Editing an antibody against a Brachyspira PepSY-like protein

The target is a PepSY-like domain-containing protein from Brachyspira. Its site spans several strands and their connecting loops, where a tryptophan sits among charged residues.

Target sequence: LEVSYSQIYPSVQIWKVERDDGKFEVKLSNGAKIDFLYNGDWHSIDGEYNAVPFSALPANIASTIRNTYPQAAVIDVEKEWGNYKVKLNNFMELFISANGQLRGQKFDD

Starting antibody Fv: VH: EVQLVESGPGLVKPSETLSLTCTVSRFSISYTLYTWIRQPPGKGLEWIGGIDYARKTYYSSWAKSRVTISVDTSKNQFSLKLSSVTAADTAVYYCARALTYGGWEPRAIDLWGQGTLVTVSS VL: DIQMTQSPSSLSASVGDRVTITCQSIKSDDSLDVGWYQQKPGKAPKLLIYEVSSLQSGVPSRFSGSGSGTDFTLTISSLQPEDFATYYCAGIDYTEKSWTFGQGTKVEIK

Backbone model:
């Protein structure tokens, strides 16, 4: 079953879908890009000029981001080696475990 | 049954590149993390690196400068290249599959190939 | 990469003995996960224990894992002749994105 991109970004339309080795990339009318695996789970969300809504993330992940930087917006998120790798509009990159623990952060020039 | 089989030359000259391929049967390579481990004769296991479902690669500290891991989904294979080999790179090389949660959270190495000996000799 | 120090390097025991192998890391946080592997001569390693204490399917219940922080233990409650092998711990480091094996423990049957 395909996962609805509209659960992440309401009121957008698909501009393009590209198949890529084991996944597919959906480019949306607001400019955002979402990589989905063939099972329908998202792998990465690139907001481009849009925030990635906190509702697209598990509640514990969203809570860790807000507790760490209450004023920042998420611009990119990717699942990698047991972490949610989260890029913020304040140029910080967070590494958060699946259970919501902040493992590390760095400044992303 | 899912199987992993290593293939490649068993003899490599010093300073050349060691190149191995792992063929995965009865399971799509696209859905989890695959890895290479080596074992010098009479010694312990040493993790080399791996490649995940999203084609990101991960390497041990010693491997980063010399190792490339890649995948060919049309052949259901993943590969190891190790450059500038010396006698210290003589080992049995294993390809393996990781047990993961969601394809991206590795937990264990649950399926191993039989291993192939690669000897580095003049 | 984390360092996993395994002890003892070898041991001898009789059938029926309780055998304990330890593995220690210099890193203690929630980023470390530990598994245990068995390797018989000429064979590939076999997964016994993952997530510190979870028994892999098909592994006899005489094997158990425990530990927390920096110290982890594999226990064989009643050693059998087929348990003659070398045992490895392995740590997954989620922050460095790596696996590291211990040096191994050879178990010999008297």
């Amino acid at each position: 079953l395909e996962v609805s991109y509209s659960q992440i970004y309401p009121s957008v339309q698909i501009w393009k879908v590209e198949r890529d080795d084991g996944k597919f990339e959906v480019k949306l009318s607001n400019g955002a890009k979402i990589d989905f695996l063939y099972n329908g789970d998202w792998h990465s969300i690139d907001g481009e000029y849009n925030a990635v809504p906190f509702s697209a993330l598990p509640a514990n992940i969203a809570s860790t981001i807000r507790n760490t930087y209450p004023q920042a917006a998420v611009i990119d998120v990717e699942k990698e080696w047991g972490n949610y790798k989260v890029k913020l509009n304040n140029f910080m990159e967070l590494f958060i475990s699946a259970n919501g623990q902040l493992r590390g952060q760095k400044f992303d020039d | 049954e899912v199987q992993l089989v290593e293939s490649g030359p068993g003899l490599v000259k010093p300073s050349e590149t060691l190149s191995l391929t792992c063929t995965v049967s009865r399971f799509s390579i696209s859905y989890t993390l695959y890895t290479w481990i080596r074992q010098p004769p009479g010694k312990g296991l040493e993790w080399i690196g791996g490649i995940d479902y999203a084609r990101k690669t991960y390497y041990s500290s010693w491997a980063k400068s010399r190792v490339t891991i890649s995948v060919d989904t049309s052949k259901n294979q993943f590969s190891l290249k190790l450059s500038s080999v010396t006698a210290a790179d003589t080992a049995v090389y294993y390809c393996a599959r990781a047990l993961t949660y969601g394809g991206w959270e590795p937990r264990a190495i649950d399926l191993w190939g039989q291993g192939t000996l690669v000897t580095v000799s003049s | 990469d984390i360092q996993m120090t395994q002890s003892p390097s070898s041991l001898s025991a009789s059938v029926g003995d309780r055998v304990t192998i330890t593995c220690q890391s210099i890193k203690s946080d929630d980023s470390l996960d530990v598994g245990w592997y068995q390797q018989k001569p000429g064979k590939a390693p076999k997964l016994l224990i993952y997530e510190v204490s979870s028994l892999q399917s098909g592994v006899p219940s005489r094997f158990s894992g425990s530990g927390s922080g920096t110290d982890f233990t594999l226990t064989i409650s009643s050693l059998q002749p087929e348990d003659f092998a070398t045992y490895y711990c392995a740590g997954i480091d989620y922050t460095e994105k790596s696996w590291t094996f211990g040096q191994g423990t050879k178990v010999e049957i008297k």

Binder residues are marked VH or VL, unmarked residues belong to the target, and numbering is sequential along each chain. All structures and outcomes come from computation, not experiment. Each variant is compared with the parent, the best design so far.

1. Problem: Does VH Trp104Tyr/VH Arg107Leu/VL Thr95Leu give the target a stronger partner than the starting design? Solution: Yes, a stronger partner is predicted, and all three edits carry forward. In CDR-H3, VH Tyr104 keeps the backbone hydrogen bonds to Trp81 and Gly82, trading contact with Asn83 and Tyr84 for Glu80. VH position 107 makes no lasting contact either way. In CDR-L3, VL Leu95 reaches beyond Arg103 to Phe95 and Gly104. This added nonpolar packing may outweigh a lost salt bridge between VH Arg55 and Asp21, though no single edit can be credited.

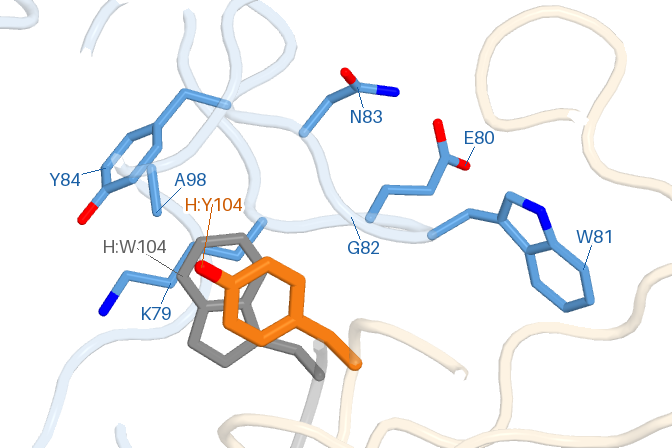
VH Trp104Tyr beside target Lys79 through Tyr84, with the old side chain gray, the new one orange and target residues blue. These views use one predicted model apiece and draw its polar contacts as dashes; the discussion ignores those that don't recur across predictions.

2. Problem: Does VH Arg55Leu undermine what the parent does well? Solution: Yes, it undermines predicted binding, and the parent stays. In CDR-H2, the arginine lies against Asp21 and hydrogen-bonds to its backbone, whereas leucine finds no stable contact. The pose shifts, and VH Lys56 loses its salt bridge to Glu80. A polar, positive side chain probably helps anchor this edge.

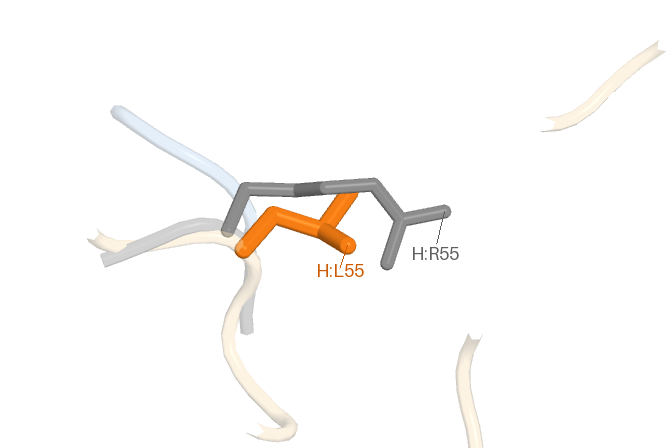
VH Arg55Leu, with the parent overlaid on the variant's pose.

3. Problem: Is VH Tyr104Asn/VL Tyr94Val/VL Trp99Phe a stronger or weaker binder than the parent? Solution: Much weaker, by prediction, so it is dropped. In the parent, all three aromatic residues engage Trp81, through packing or backbone bonding. Shrinking them together may dismantle its pocket, but the variant has no reliable pose to confirm this.

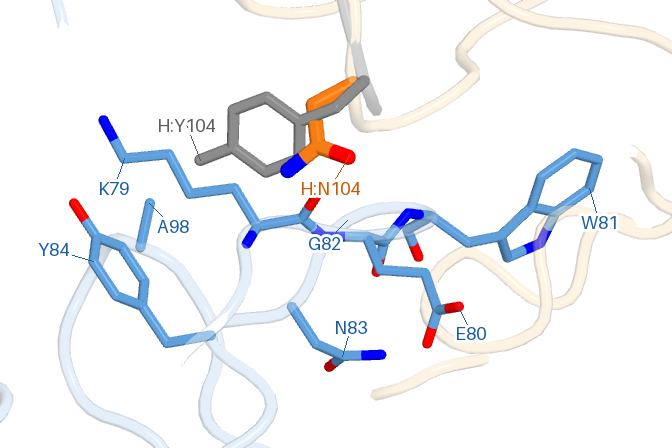
VH Tyr104Asn overlaid on the parent's pose, near target Lys79, Trp81 and Gly82.

4. Problem: Does VH Tyr104Met/VL Leu95Tyr/VL Ser98Ile give better affinity than the parent has? Solution: No, predicted affinity is far poorer, and the parent stays. The edits replace the ring lying along Lys79 to Gly82, enlarge the residue against Phe95, and add bulk where serine grazes Trp81. Lost packing or crowding could be responsible, but the variant cannot be placed with confidence.

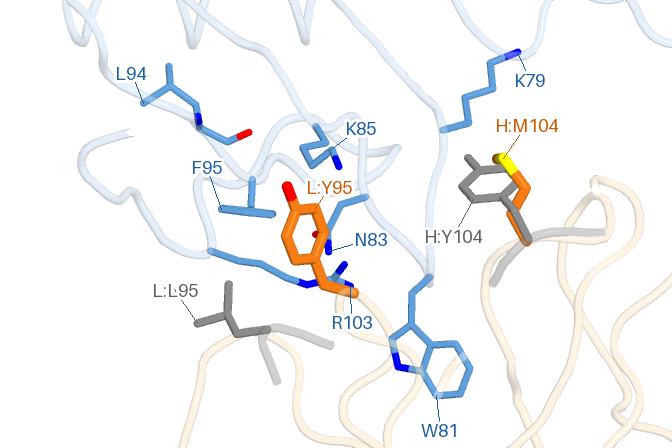
VH Tyr104Met/VL Leu95Tyr overlaid on the parent's pose, near target Lys79, Trp81, Phe95 and Arg103.

5. Problem: Would VH Tyr53Gln hurt how the binder sticks? Solution: No, it is actually predicted to help, and it carries forward. The CDR-H2 tyrosine rests against Leu37, which the smaller, polar glutamine only brushes. The contacts do not explain the gain.

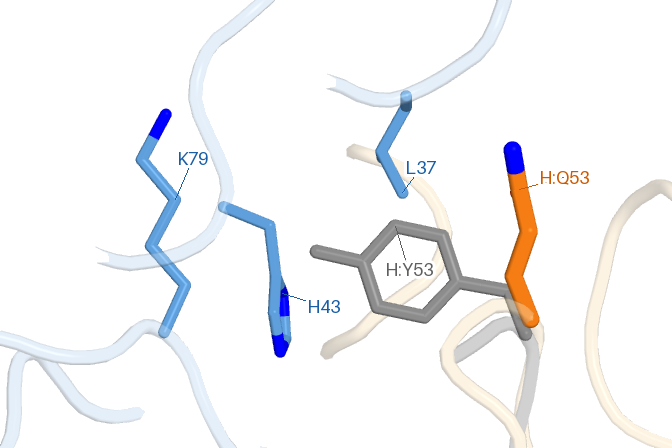
VH Tyr53Gln near target Leu37, His43 and Lys79.

6. Problem: Does VH Tyr104Glu/VL Tyr94Trp/VL Ser98Asp offer the target a stronger partner? Solution: No, a far weaker one is predicted, and it is discarded. Both parent tyrosines grip the Trp81 loop. The variant has no dependable pose, but its two new negative charges may be repelled by Glu80, and the larger ring may fit poorly.

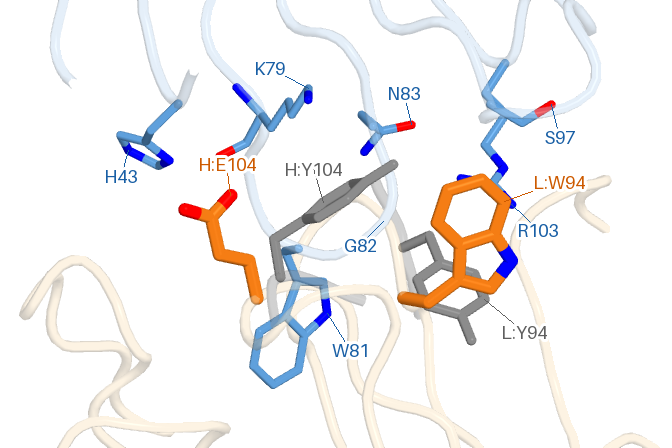
VH Tyr104Glu/VL Tyr94Trp overlaid on the parent's pose, near target Lys79, Trp81 and Arg103.

7. Problem: Does VH Gly103Ser undermine the parent's hold? Solution: No, it keeps pace in the prediction, though it is not adopted. The CDR-H3 glycine has no persistent contact, and serine merely skims Leu37 while VH Tyr104 picks up Asn83. There seems to be room for a small side chain, but little reward.

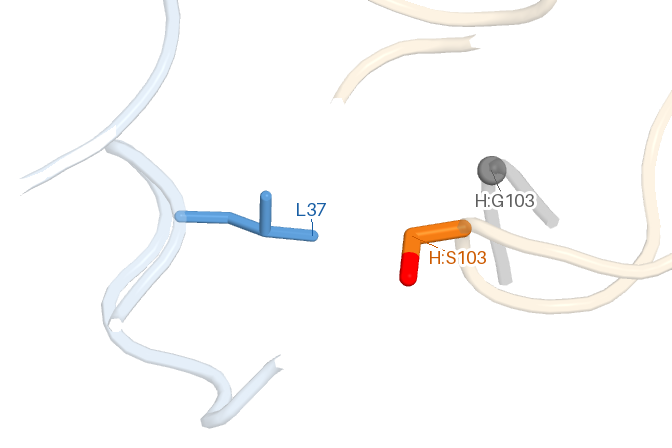
VH Gly103Ser near target Leu37.

8. Problem: Is VH Tyr104Val/VL Ser31His/VL Tyr94Phe stronger or weaker than the parent? Solution: Weaker, as modelled, so the parent stays. Both VL replacements preserve their positions' contacts, including those with Arg103. VH Val104 keeps Lys79 and the backbone bond to Trp81, but loses Glu80 and Gly82. The short, branched valine is the likeliest cause, although it is not tested alone.

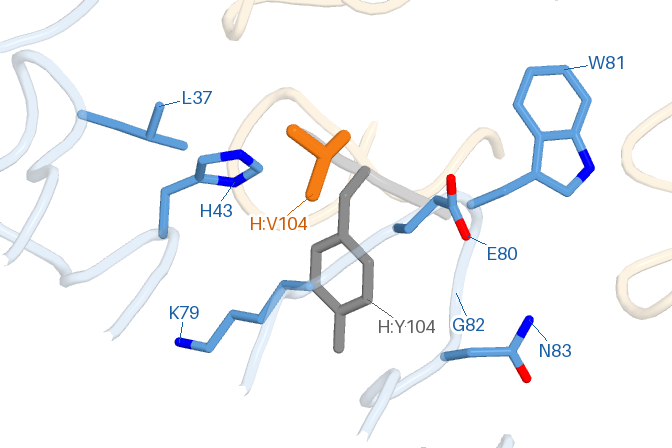
VH Tyr104Val near target Lys79, Glu80, Trp81 and Gly82.

9. Problem: Does VH Tyr31Gly give better affinity than the parent has? Solution: Yes, computed affinity is better, and the edit carries forward. The CDR-H1 tyrosine only grazes Tyr38, glycine makes no lasting contact, and VL Ser31 eases away from Arg103. No new contact accounts for the gain; glycine may let the loop settle more comfortably.

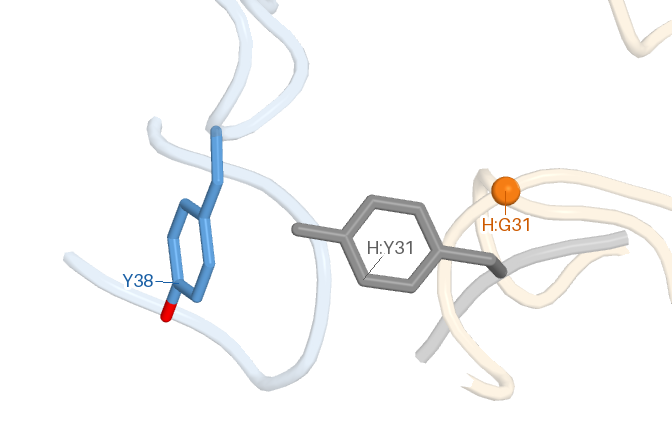
VH Tyr31Gly near target Tyr38.

10. Problem: Would VH Arg55Tyr/VL Ser31Glu/VL Ile92Val hurt binding? Solution: Yes, it is predicted to hurt badly, and it is dropped. VH Tyr55 lies against Asp21 and Gly22 but cannot keep the parent's salt bridge to Asp21. The shorter VL Val92 nearly loses Trp81, and hydrogen bonds from VH Thr73 to Asp21 and VL Asp30 to Gln101 disappear. A new salt bridge from VL Glu31 to Arg103 apparently cannot compensate.

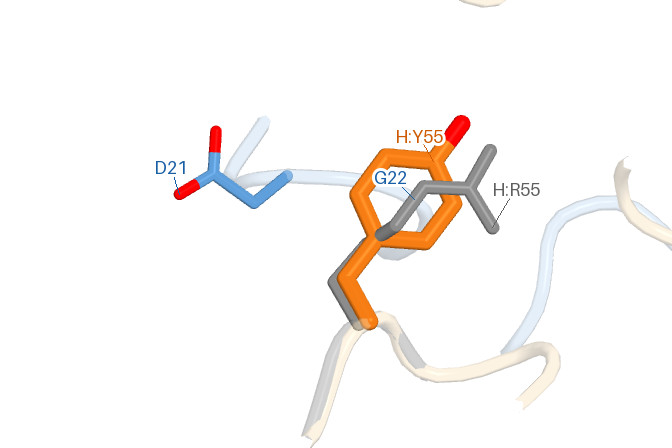
VH Arg55Tyr near target Asp21 and Gly22.

11. Problem: Does VH Arg55Lys/VH Tyr101Asp/VH Glu105Asp make a stronger partner for the target? Solution: No, an equivalent one is predicted, so the parent stays. VH Lys55 preserves the Asp21 salt bridge, suggesting that positive charge is what counts there. VH Asp105 still meets Gly82, while VH Asp101 gives up the tyrosine's contact with Ala98 at no evident net cost.

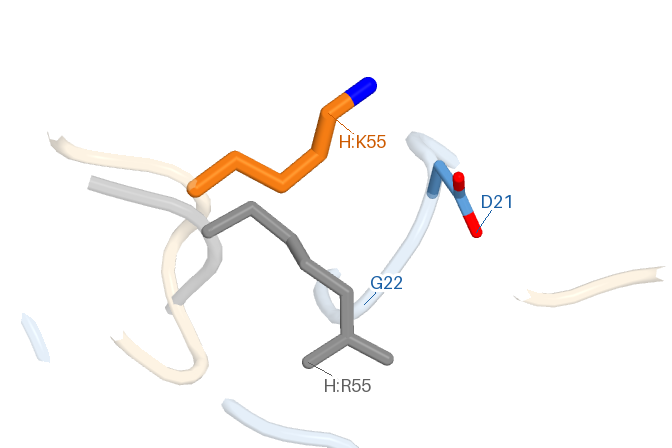
VH Arg55Lys near target Asp21 and Gly22.

12. Problem: Does VH Pro106Val undermine what the parent does well? Solution: Yes, it severely undermines modelled binding and is discarded. Valine still presses against Trp81, but VH Tyr104 loses its backbone bond to that residue, and the hydrogen bonds from VH Thr73 and VL Asp30 also vanish. Proline's rigid ring probably holds CDR-H3 in the shape that backbone pairing requires.

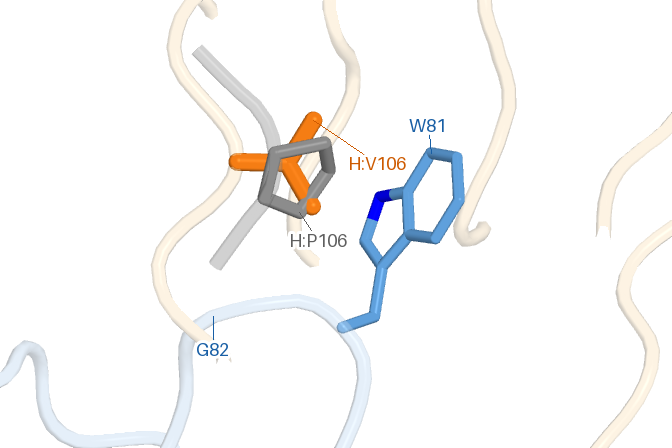
VH Pro106Val near target Trp81 and Gly82.

13. Problem: Is VL Asp30Asn a stronger or weaker binder than the parent? Solution: Neither, it is predicted to be about on par and is not kept. This CDR-L1 residue stays against Gln101, exchanging its hydrogen bond there for backbone-mediated bonds with Leu102 and Arg103. The trade appears even.

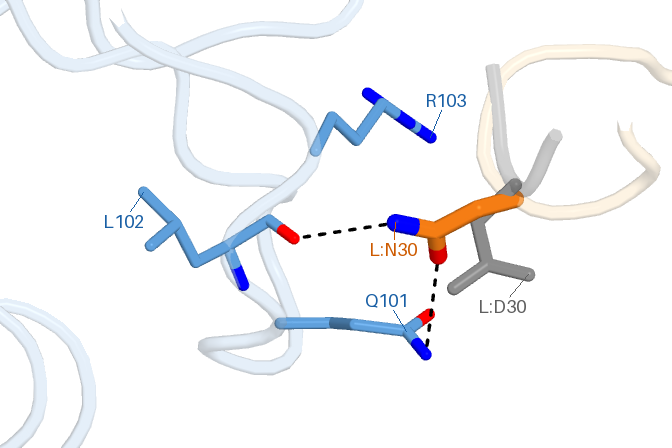
VL Asp30Asn near target Gln101, Leu102 and Arg103.

14. Problem: Does VH Tyr58Ile/VH Tyr101Phe/VL Trp99Arg improve on the parent's affinity? Solution: No, expected affinity is far poorer, and the parent stays. In the parent, VH Tyr58 and VL Trp99 both flank Trp81, while VH Tyr101 meets Ala98. Removing two aromatic walls and introducing a charge plausibly spoils the pocket, though no trustworthy pose emerges.

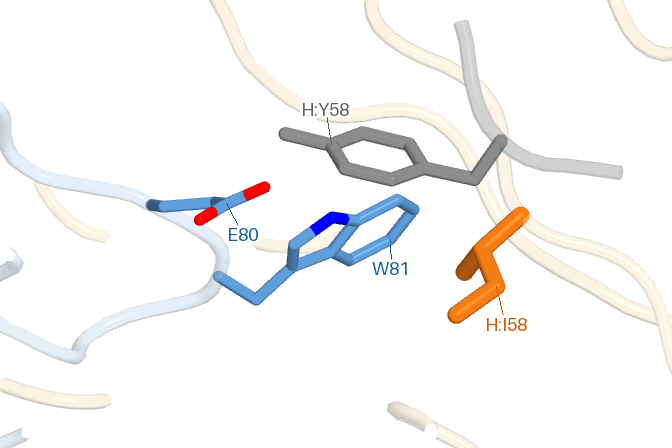
VH Tyr58Ile near target Glu80 and Trp81.

15. Problem: Would VH Glu105Tyr hurt how the binder sticks? Solution: No, no real effect is predicted, and the parent stays. Tyrosine keeps the Gly82 contact, reaches Ala98 and hydrogen-bonds to Arg103. Why these additions bring no benefit is unclear from the contacts.

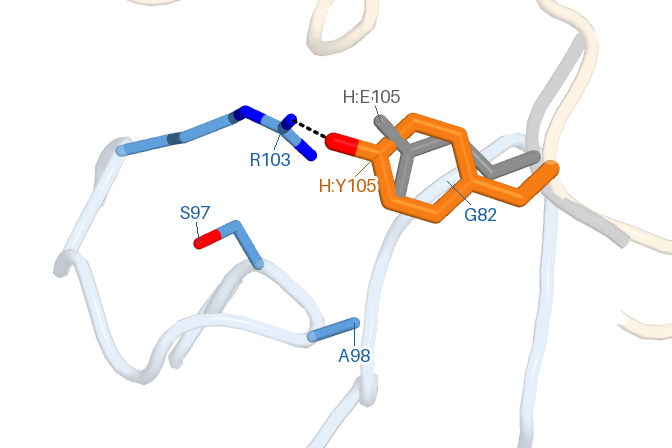
VH Glu105Tyr near target Gly82, Ala98 and Arg103.

The best design is variant 9, carrying VH Tyr31Gly/VH Tyr53Gln/VH Trp104Tyr/VH Arg107Leu/VL Thr95Leu. It is predicted to bind far better than the start, with a confidently modelled interface.

Final sequence: VH: EVQLVESGPGLVKPSETLSLTCTVSRFSISGTLYTWIRQPPGKGLEWIGGIDQARKTYYSSWAKSRVTISVDTSKNQFSLKLSSVTAADTAVYYCARALTYGGYEPLAIDLWGQGTLVTVSS VL: DIQMTQSPSSLSASVGDRVTITCQSIKSDDSLDVGWYQQKPGKAPKLLIYEVSSLQSGVPSRFSGSGSGTDFTLTISSLQPEDFATYYCAGIDYLEKSWTFGQGTKVEIK

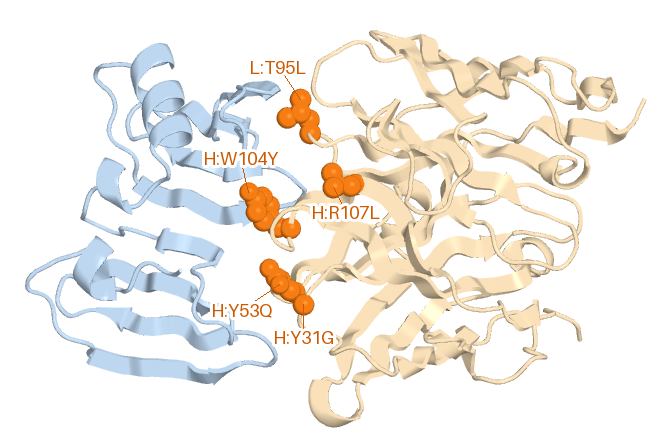
The final complex, with the target pale blue, the binder pale orange and side chains that differ from the start as orange spheres.

The predictions favor a binder that encloses target Trp81 in aromatic and nonpolar side chains: VH Leu33, VH Trp47, VH Tyr58, VL Ile92, VL Tyr94 and VL Trp99. They also favor backbone pairing with Trp81 and Gly82, apparently supported by VH Pro106 and an aromatic residue at VH position 104, although that position is only ever edited alongside others.

Around this core, they favor a positive residue at VH position 55 facing Asp21, with VH Lys56 and VL Lys97 meeting the acidic patch of Glu78 and Glu80, and VL Leu95 against Phe95. Glycine at VH position 31 and glutamine at VH position 53 are preferred to tyrosine, and extra peripheral contacts need not help. The predictions argue against replacing the proline, removing the charge facing Asp21, or stripping aromatic rings from around Trp81.